The target is an MqsA family protein from Dorea, the antitoxin of a type II toxin-antitoxin system, and the sequence here may be one domain of it. The site is a largely helical surface mixing hydrophobic and charged side chains.

Target sequence: MKDTYRKKEGFLTSSDIRNIREKYGISQSDLCMLLGWGGKTITRYESHQVQDKAHDTILKKIDQDLEWFLSLLNDAKDNISSEAYRKYLETATTLYEEDQGLSRLCLRRRKIF

Starting 86-residue minibinder: MSKEERLEIEVKIAEEAAERFLDIAVKSDDVVIALRAKTEAVKIIEEIFDSMSDEELLKMYREGKLGPIIEAIAEALVEEYKRENQ

Backbone model:
């Protein structure tokens, strides 16, 4: 199993990669756009291809460093539809506030709804 | 007023401010600076709310004064953070 190999080598599994992308709510192709990767690269990693160590490190950093993800998103602004960019930014804003030790108002807003 | 009613008003004001912050971030050249400024502005807003009696909060809310003040704070913080990163 390819995920067994990934776990043995300390790599992200297919599910881990999908969960990182879904955390940001970003499409496979747009994430490739942000990273400067071929447009089907993330699709292949989520299904049947094991990522190399360099890409594994990059994906781990995106998962751990919201400001770096935001910088990549900002740099790709003109290559992504305005509607998608606003949506990705709204999601990343929410995650950023959670990472900064959530304000009382942000927590209450979420729990009410 | 009850604590639940006060919280609901605070949440409505914060939701309005959050929409304005997103507009600022979308237009920003450096979205990380804009989001850092937003995080700090929310802390200031929470302190302002904590300093207000129920009567003061309702008066400011009904007069429409809190939204413009919150937006002005956010814009000032974005400009300050931009200067610090120049």
């Amino acid at each position: 199993m390819k995920d067994t190999y990934r776990k043995k080598e300390g790599f992200l599994t297919s599910s881990d990669i999908r969960n990182i992308r879904e955390k940001y709510g970003i499409s496979q192709s747009d994430l490739c756009m942000l990273l400067g990767w071929g447009g089907k690269t993330i699709t292949r990693y989520e299904s049947h291809q094991v990522q190399d160590k360099a890409h594994d490190t990059i994906l781990k950093k995106i998962d751990q460093d919201l400001e770096w993800f935001l910088s990549l998103l900002n740099d790709a602004k003109d290559n992504i539809s305005s509607e998608a960019y606003r949506k990705y930014l709204e999601t990343a804003t929410t995650l950023y506030e959670e990472d900064q030790g959530l304000s009382r108002l942000c927590l209450r807003r979420r729990k009410i709804f | 007023m009850s604590k639940e009613e006060r919280l609901e008003i605070e949440v409505k004001i914060a939701e309005e401010a959050a929409e304005r912050f997103l507009d600022i971030a979308v237009k920003s050249d450096d979205v990380v600076i804009a989001l850092r400024a937003k995080t700090e502005a929310v802390k200031i807003i929470e302190e302002i709310f904590d300093s207000m009696s129920d009567e003061e909060l309702l008066k400011m809310y009904r007069e429409g004064k809190l939204g413009p003040i919150i937006e002005a704070i956010a814009e000032a913080l974005v400009e300050e953070y931009k200067r610090e990163n120049q």

Every structure and outcome here is computed, not measured. Changes are always in the binder, and each variant is compared with the template, the best design up to that point.

Would p.Asp23Thr/p.Ile45Glu/p.Glu46Lys/p.Asp50Glu help or hurt the interaction? Binder Asp23 and Asp50 form salt bridges with target Arg86 and Arg104, respectively. Ile45 grazes target Leu105, and Glu46 hydrogen-bonds to target Ser103 and the backbone of Arg104 and Leu105.

Prediction: Hurt. No reliable pose emerges. Lysine cannot accept hydrogen bonds as glutamate does, and threonine cannot form a salt bridge, so either may contribute.

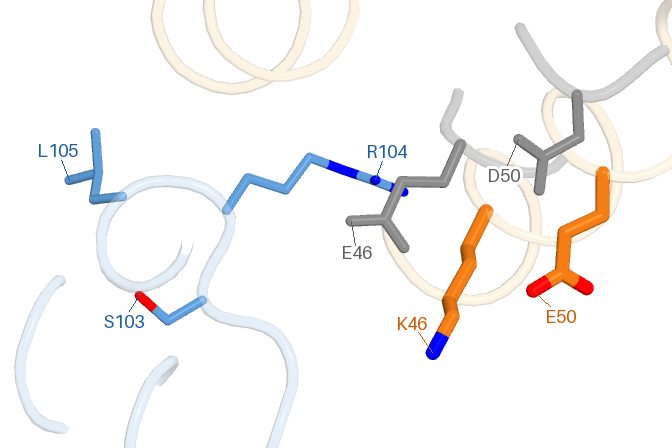
Changes p.Glu46Lys/p.Asp50Glu beside target Ser103, Arg104 and Leu105, with old side chains gray, new ones orange and target residues blue. In every panel, a dashed line is a polar contact in that particular model; the discussion ignores those that don't recur across predictions.

What does p.Leu7Gln/p.Val31His do to the strength of the complex? Binder Leu7 rests on target Arg108, and Val31 sits against target Leu70, Asn74 and Leu89.

Prediction: Weakens it, leaving the binder's placement uncertain. Both changes make hydrophobic positions polar, and histidine may fit poorly between the target leucines.

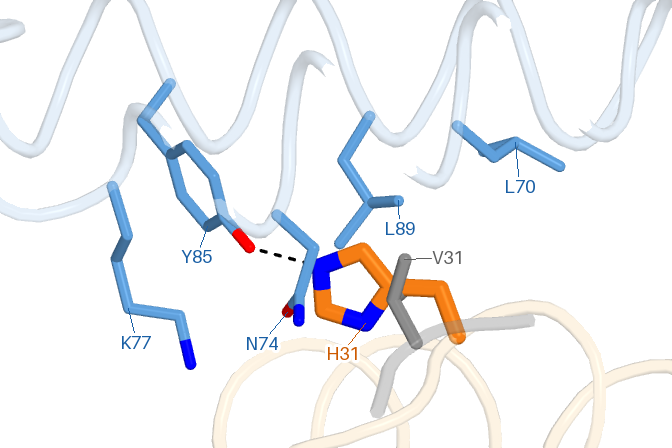
Change p.Val31His near target Leu70, Asn74 and Leu89.

How does p.Glu15Met/p.Leu35Phe look for binding? Binder Glu15 brushes target Arg109 and Phe113, while Leu35, in the second helix, contacts target Thr93 and Tyr96.

Prediction: Very promising: binding improves greatly, and this becomes the template. Phe35 keeps leucine's partners and also reaches target Leu70, Leu89 and Ala92, whereas Met15 makes no lasting contact. The ring probably fills a hydrophobic hollow better, although the two changes are not tested apart.

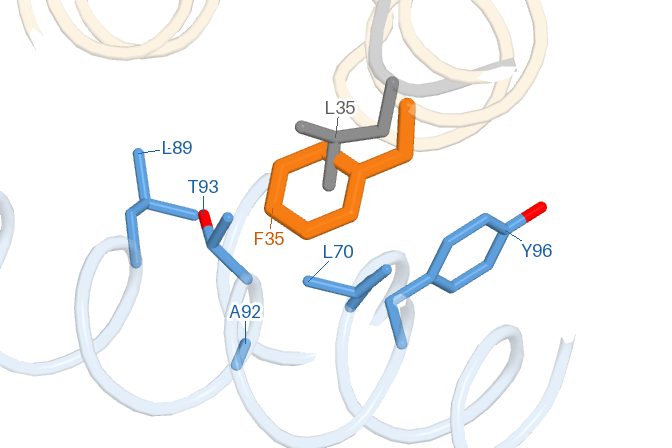
Change p.Leu35Phe among target Leu70, Leu89, Ala92, Thr93 and Tyr96.

Would you keep or drop p.Glu10Val/p.Glu19Ser/p.Leu22Ile/p.Glu46Gln? Binder Glu10 and Glu19 pair with target Arg108 and Arg86, respectively. Leu22 lies on target Arg86, Leu89 and Glu90, and Glu46 hydrogen-bonds to the target's Ser103 to Leu105 stretch.

Prediction: Drop it; binding suffers badly, with no dependable pose. Stripping several acidic groups from beside target arginines is a plausible cause, though reshaping position 22 may also matter.

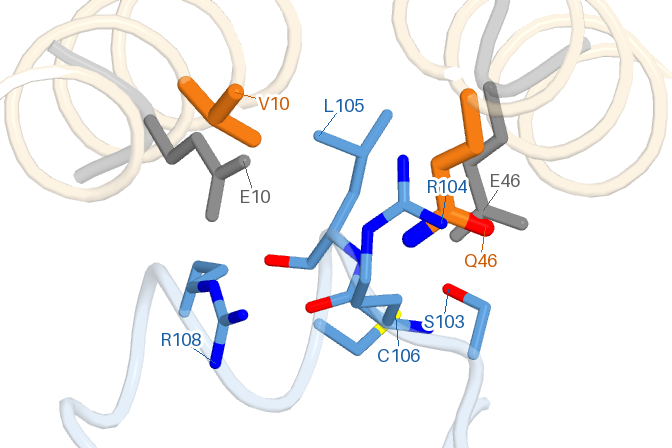
Changes p.Glu46Gln/p.Glu10Val, laid onto the template's pose, near target Ser103, Arg104, Leu105 and Arg108.

Would p.Leu7Val/p.Glu19Leu help or hurt? In the binder's first helix, Leu7 leans on target Arg108 and Glu19 forms a salt bridge with target Arg86.

Prediction: Hurt, severely. The binder cannot be placed with confidence. Valine has less reach and favors helices less than leucine, while Leu19 offers the arginine no charge; their shares of the loss are unclear.

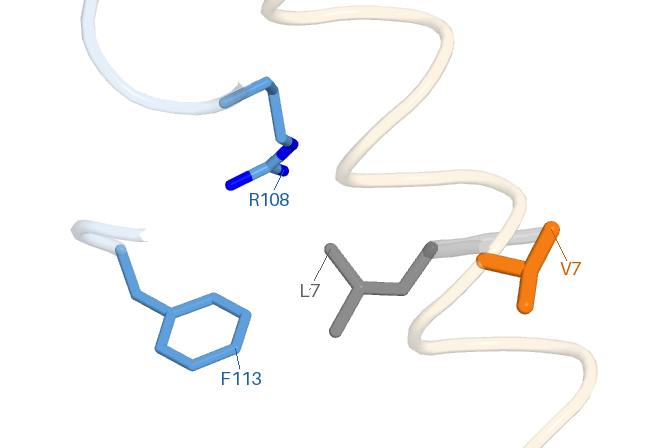
Change p.Leu7Val, laid onto the template's pose, beside target Arg108 and Phe113.

What does p.Phe35Val/p.Thr39Ser/p.Ile45Phe/p.Glu46Phe do to the complex? Binder Phe35 fills the hollow between target Leu70 and Tyr96, and Thr39 skims target Tyr96 and Gln100. Ile45 touches target Leu105, and Glu46 hydrogen-bonds to the adjoining backbone.

Prediction: Weakens it sharply, and no convincing pose remains. Valine is probably too small for the hollow, and Phe46 cannot replace glutamate's hydrogen bonds.

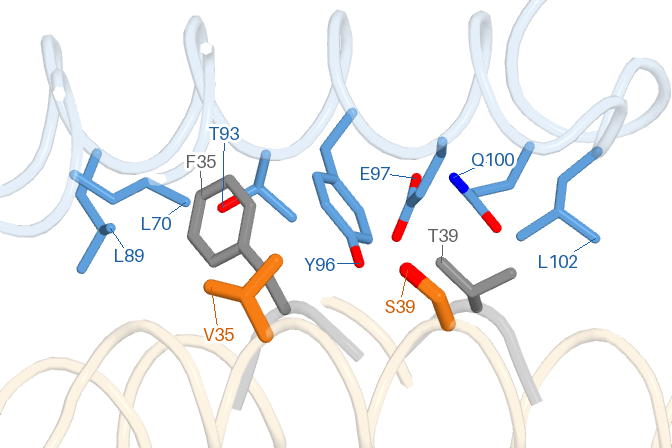
Changes p.Phe35Val/p.Thr39Ser facing target Leu70, Leu89, Tyr96 and Gln100.

How does p.Ala25Leu/p.Phe35Trp look for binding? Binder Ala25 only just reaches target Leu89, which also lines the hollow around Phe35.

Prediction: Poor; binding deteriorates. Trp35 picks up target Leu66 and Glu67 but loses Leu89 and Ala92, and Leu25 meets target Thr93. The larger ring seems to sit differently instead of filling the same space better, though Leu25 may share responsibility.

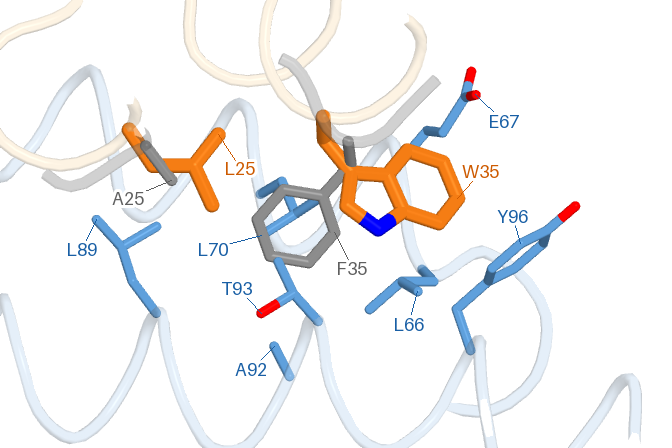
Changes p.Phe35Trp/p.Ala25Leu near target Leu66, Glu67, Leu89 and Thr93.

Would you keep or drop p.Ala25Val/p.Lys38Arg? Binder Ala25 grazes target Leu89, while Lys38 lies along target Thr93 and pairs with Glu97.

Prediction: Drop it; binding suffers greatly. Yet Val25 packs against target Leu89, and Arg38 preserves the salt bridge. Binder Ile45 loses target Leu105, but the contacts hardly explain so large a decline.

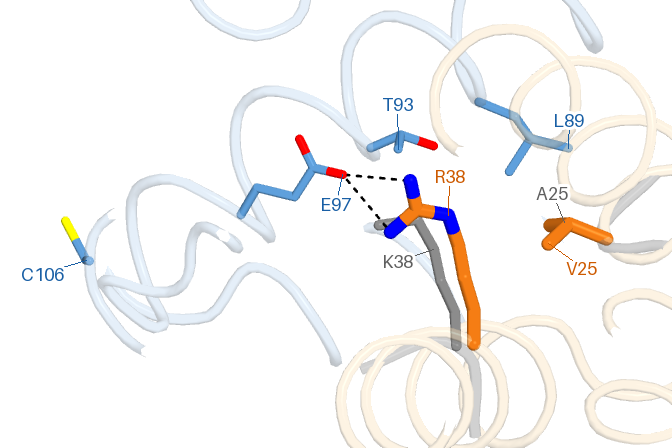
Changes p.Lys38Arg/p.Ala25Val beside target Leu89, Thr93 and Glu97.

Would p.Ala25Ile/p.Val42Asp help or hurt? Binder Ala25 sits at the edge of target Leu89, and Val42 rests against target Leu105.

Prediction: Help, and this is the new template. Ile25 packs against target Leu89, while Asp42 retains Leu105 but approaches the like-charged Glu97. Binder Val11 also gains target Lys111 and Phe113. Better packing may outweigh the repulsion, but Val25 reached the same leucine in a weaker variant, so that contact alone is no explanation.

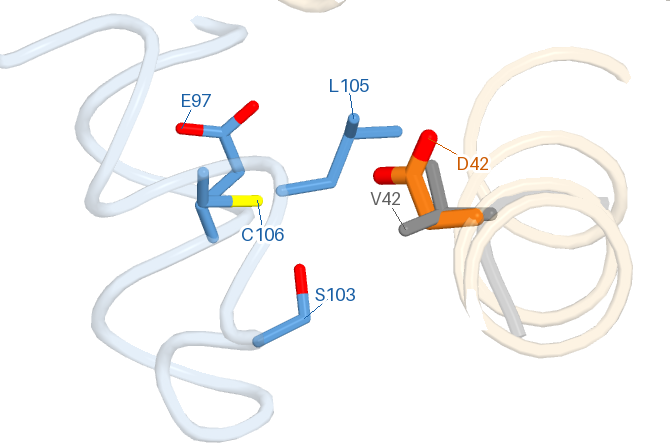
Change p.Val42Asp near target Glu97, Ser103, Leu105 and Cys106.

What does p.Glu10Asp/p.Glu19Leu/p.Val26Ile/p.Val31Thr do to the strength of the complex? Binder Glu10 pairs with target Arg108, and Glu19 with Arg86. Val26 covers target Arg86 and Leu89, its backbone bonding to Lys77, and Val31 meets target Leu70, Asn74 and Leu89.

Prediction: Weakens it greatly. Asp10 still forms salt bridges and Ile26 keeps valine's contacts, but Leu19 disengages. Thr31 hydrogen-bonds to target Asn74 and loses Leu89. The lost salt bridge and the hydroxyl beside a hydrophobic patch are both possible costs.

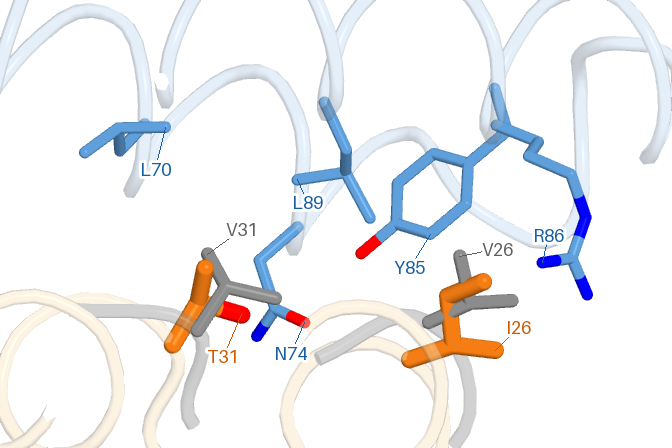
Changes p.Val31Thr/p.Val26Ile against target Leu70, Asn74, Arg86 and Leu89.

How does p.Leu7Met/p.Val11Ile/p.Phe35Leu/p.Ile45Arg look for binding? Binder Leu7 contacts target Arg108 and Phe113, and Val11 contacts Lys111 and Phe113. Phe35 occupies the hollow, and Ile45 touches target Leu105.

Prediction: Very poor; binding falls steeply. Leu35 holds only target Thr93 and Tyr96. Met7 makes glancing contacts, Ile11 moves to target Arg108, and Arg45 finds no stable partner. Packing thins in several places, which probably adds up.

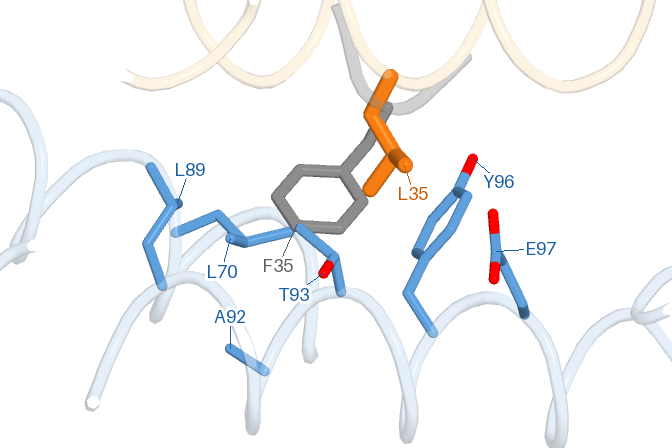
Change p.Phe35Leu among target Leu70, Leu89, Ala92, Thr93 and Tyr96.

Would you keep or drop p.Phe35Leu/p.Asp42Leu? Binder Phe35 reaches across to target Leu89 and Ala92, and Asp42 touches target Leu105 close to the negative Glu97.

Prediction: Drop it; binding suffers heavily. Leu42 removes the repulsion and contacts target Cys106, but Leu35 gives up Leu89 and Ala92, and binder Glu10 loses target Arg108. An underfilled hollow again seems a likely cost.

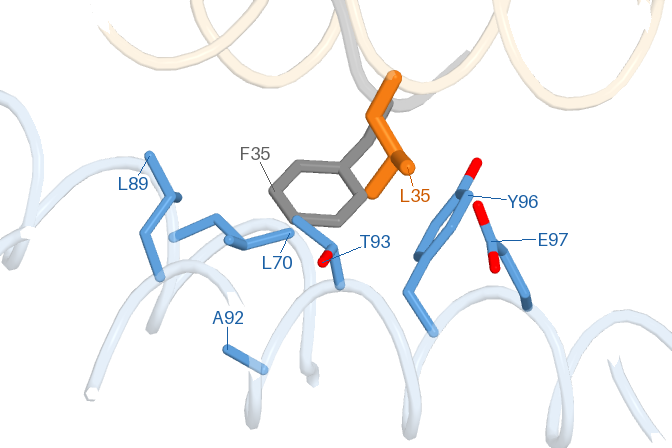
Change p.Phe35Leu with target Leu70, Leu89, Ala92 and Tyr96.

Would p.Glu19Arg/p.Val31Ile help or hurt? Binder Glu19 is salt-bridged to target Arg86, and Val31 nestles against target Leu70, Asn74 and Leu89.

Prediction: Neither, really, so the template stays. Arg19 merely brushes target Arg86. Ile31 loses target Leu89 but keeps Leu70 and Asn74, adding a backbone hydrogen bond to the latter. Unless the changes offset each other, the Glu19 salt bridge appears dispensable, so its loss alone is unlikely to explain the earlier declines.

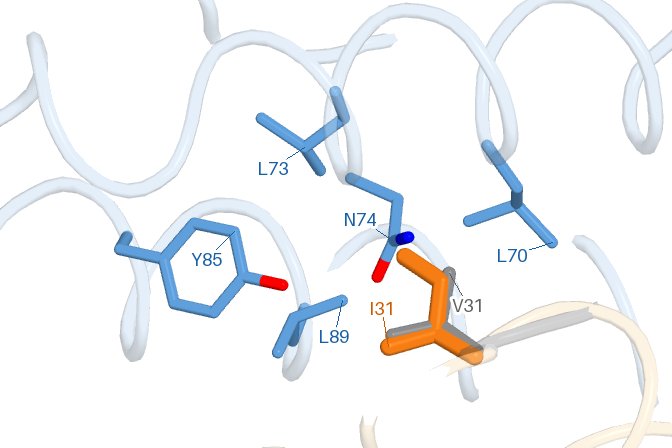
Change p.Val31Ile beside target Leu70, Asn74 and Leu89.

What does p.Val11Ala/p.Glu47Ala/p.Ile70Leu/p.Ala74Met do to the complex? Binder Val11 touches target Lys111 and Phe113. Binder Glu47, in the second helix, and Ile70 and Ala74, in the fourth, have no consistent target partners.

Prediction: Strengthens it, and this becomes the template. Ala11 just grazes target Arg109, and the other new residues stay off the interface. Binder Leu7 and Glu10 even lose contacts, and Glu19 nears the like-charged target Glu90. The contacts do not account for the gain; better helix formation or packing within the binder is one possibility.

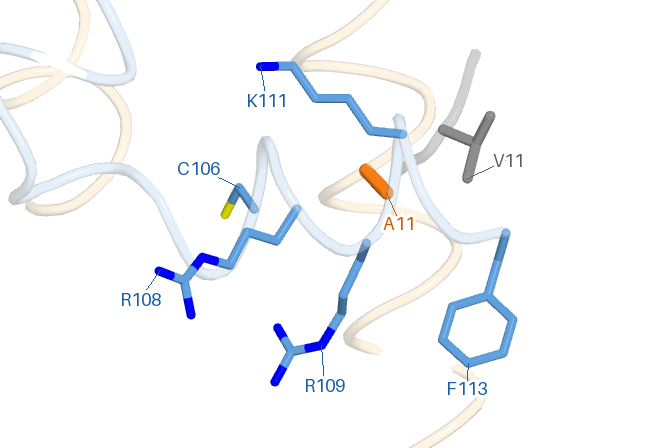
Change p.Val11Ala near target Arg109, Lys111 and Phe113.

How does p.Ala14Val/p.Asp29Tyr/p.Val32Lys/p.Phe35Thr look for binding? Binder Ala14 has no regular partner, and the backbone of Asp29, in a loop, bonds to target Asn74. Val32 lies against target Glu67, Leu70 and Ser71, and Phe35 fills the hollow.

Prediction: Very poor; binding deteriorates markedly, with no trustworthy pose. A charge at 32 and a small polar residue at 35 probably undermine the hydrophobic center of the interface.

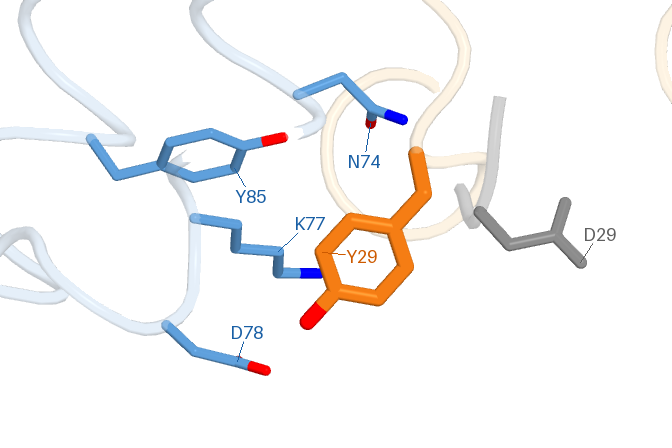
Change p.Asp29Tyr, laid onto the template's pose, near target Asn74, Lys77, Asp78 and Tyr85.

Would you keep or drop p.Leu22Ile/p.Asp42Gln? Binder Leu22 spans target Arg86, Leu89 and Glu90, and Asp42 sits near target Glu97.

Prediction: Drop it; binding suffers. Gln42 turns the repulsion into a hydrogen bond with target Glu97, but the pose shifts, Ile22 loses target Arg86, and binder Val26 loses target Leu89. Isoleucine branches closer to the backbone and may pack less well here.

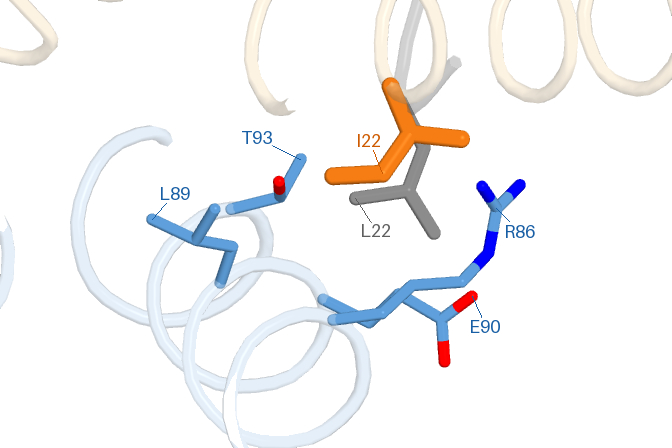
Change p.Leu22Ile beside target Arg86, Leu89 and Glu90.

Would p.Ile25Pro/p.Phe35Met help or hurt? Binder Ile25 and Phe35 both press on target Leu89, with Phe35 also reaching Leu70, Ala92, Thr93 and Tyr96.

Prediction: Hurt, by a wide margin. Pro25 still touches target Leu89, but Met35 misses Leu89 and Ala92, and binder Leu22 loses target Arg86 and Leu89. Proline may distort the first helix, while flexible methionine probably substitutes poorly for a flat ring.

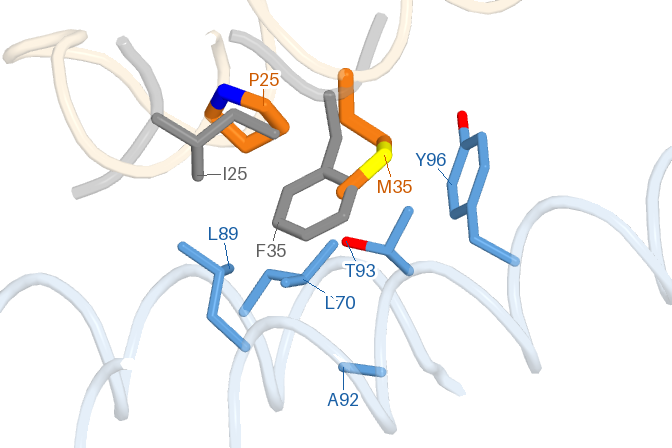
Changes p.Phe35Met/p.Ile25Pro among target Leu70, Leu89, Ala92 and Tyr96.

The best design is the last template, carrying p.Val11Ala/p.Glu15Met/p.Ala25Ile/p.Leu35Phe/p.Val42Asp/p.Glu47Ala/p.Ile70Leu/p.Ala74Met. Its modelled interface is confident, and its predicted binding is far better than that of the starting design.

Final sequence: MSKEERLEIEAKIAMEAAERFLDIIVKSDDVVIAFRAKTEADKIIEAIFDSMSDEELLKMYREGKLGPILEAIMEALVEEYKRENQ

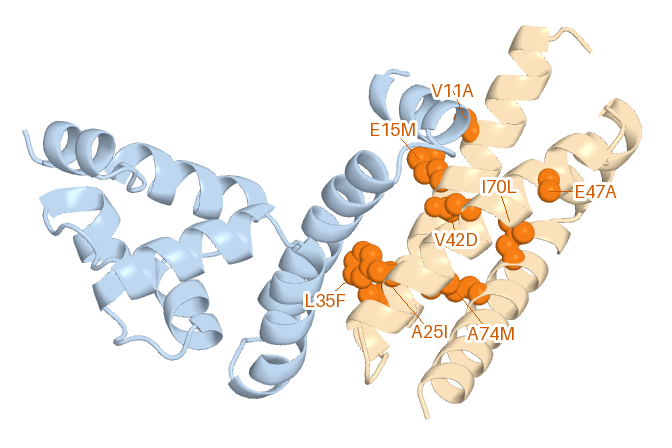
The whole final complex, with the target pale blue, the binder pale orange and side chains that differ from the start as orange spheres.

What does this target want? The predictions favor, above all, phenylalanine at binder position 35, in the hollow formed by target Leu70, Leu89, Ala92, Thr93 and Tyr96. Around it they favor hydrophobic residues: leucine at 22, isoleucine at 25 and valine at 26, 31 and 32, with isoleucine apparently tolerated at 31.

At the rim, the favored design pairs binder Asp23 with target Arg86, Arg36 with Glu67, and Lys38 with Glu97. The backbones of binder Val26 and Asp29 bond to target Lys77 and Asn74, and Thr39 rests on target Gln100. Contacts with the target's far end, from Arg108 onward, appear less essential.

The predictions discourage smaller or larger residues at binder position 35, polar ones at 31 and 32, and proline at 25. Replacing Glu46 also accompanies poorer predicted binding each time, while removing the like charge at 42 brings no overall gain in the combinations tried. Since every variant combines changes, these preferences are inferences, best supported at position 35.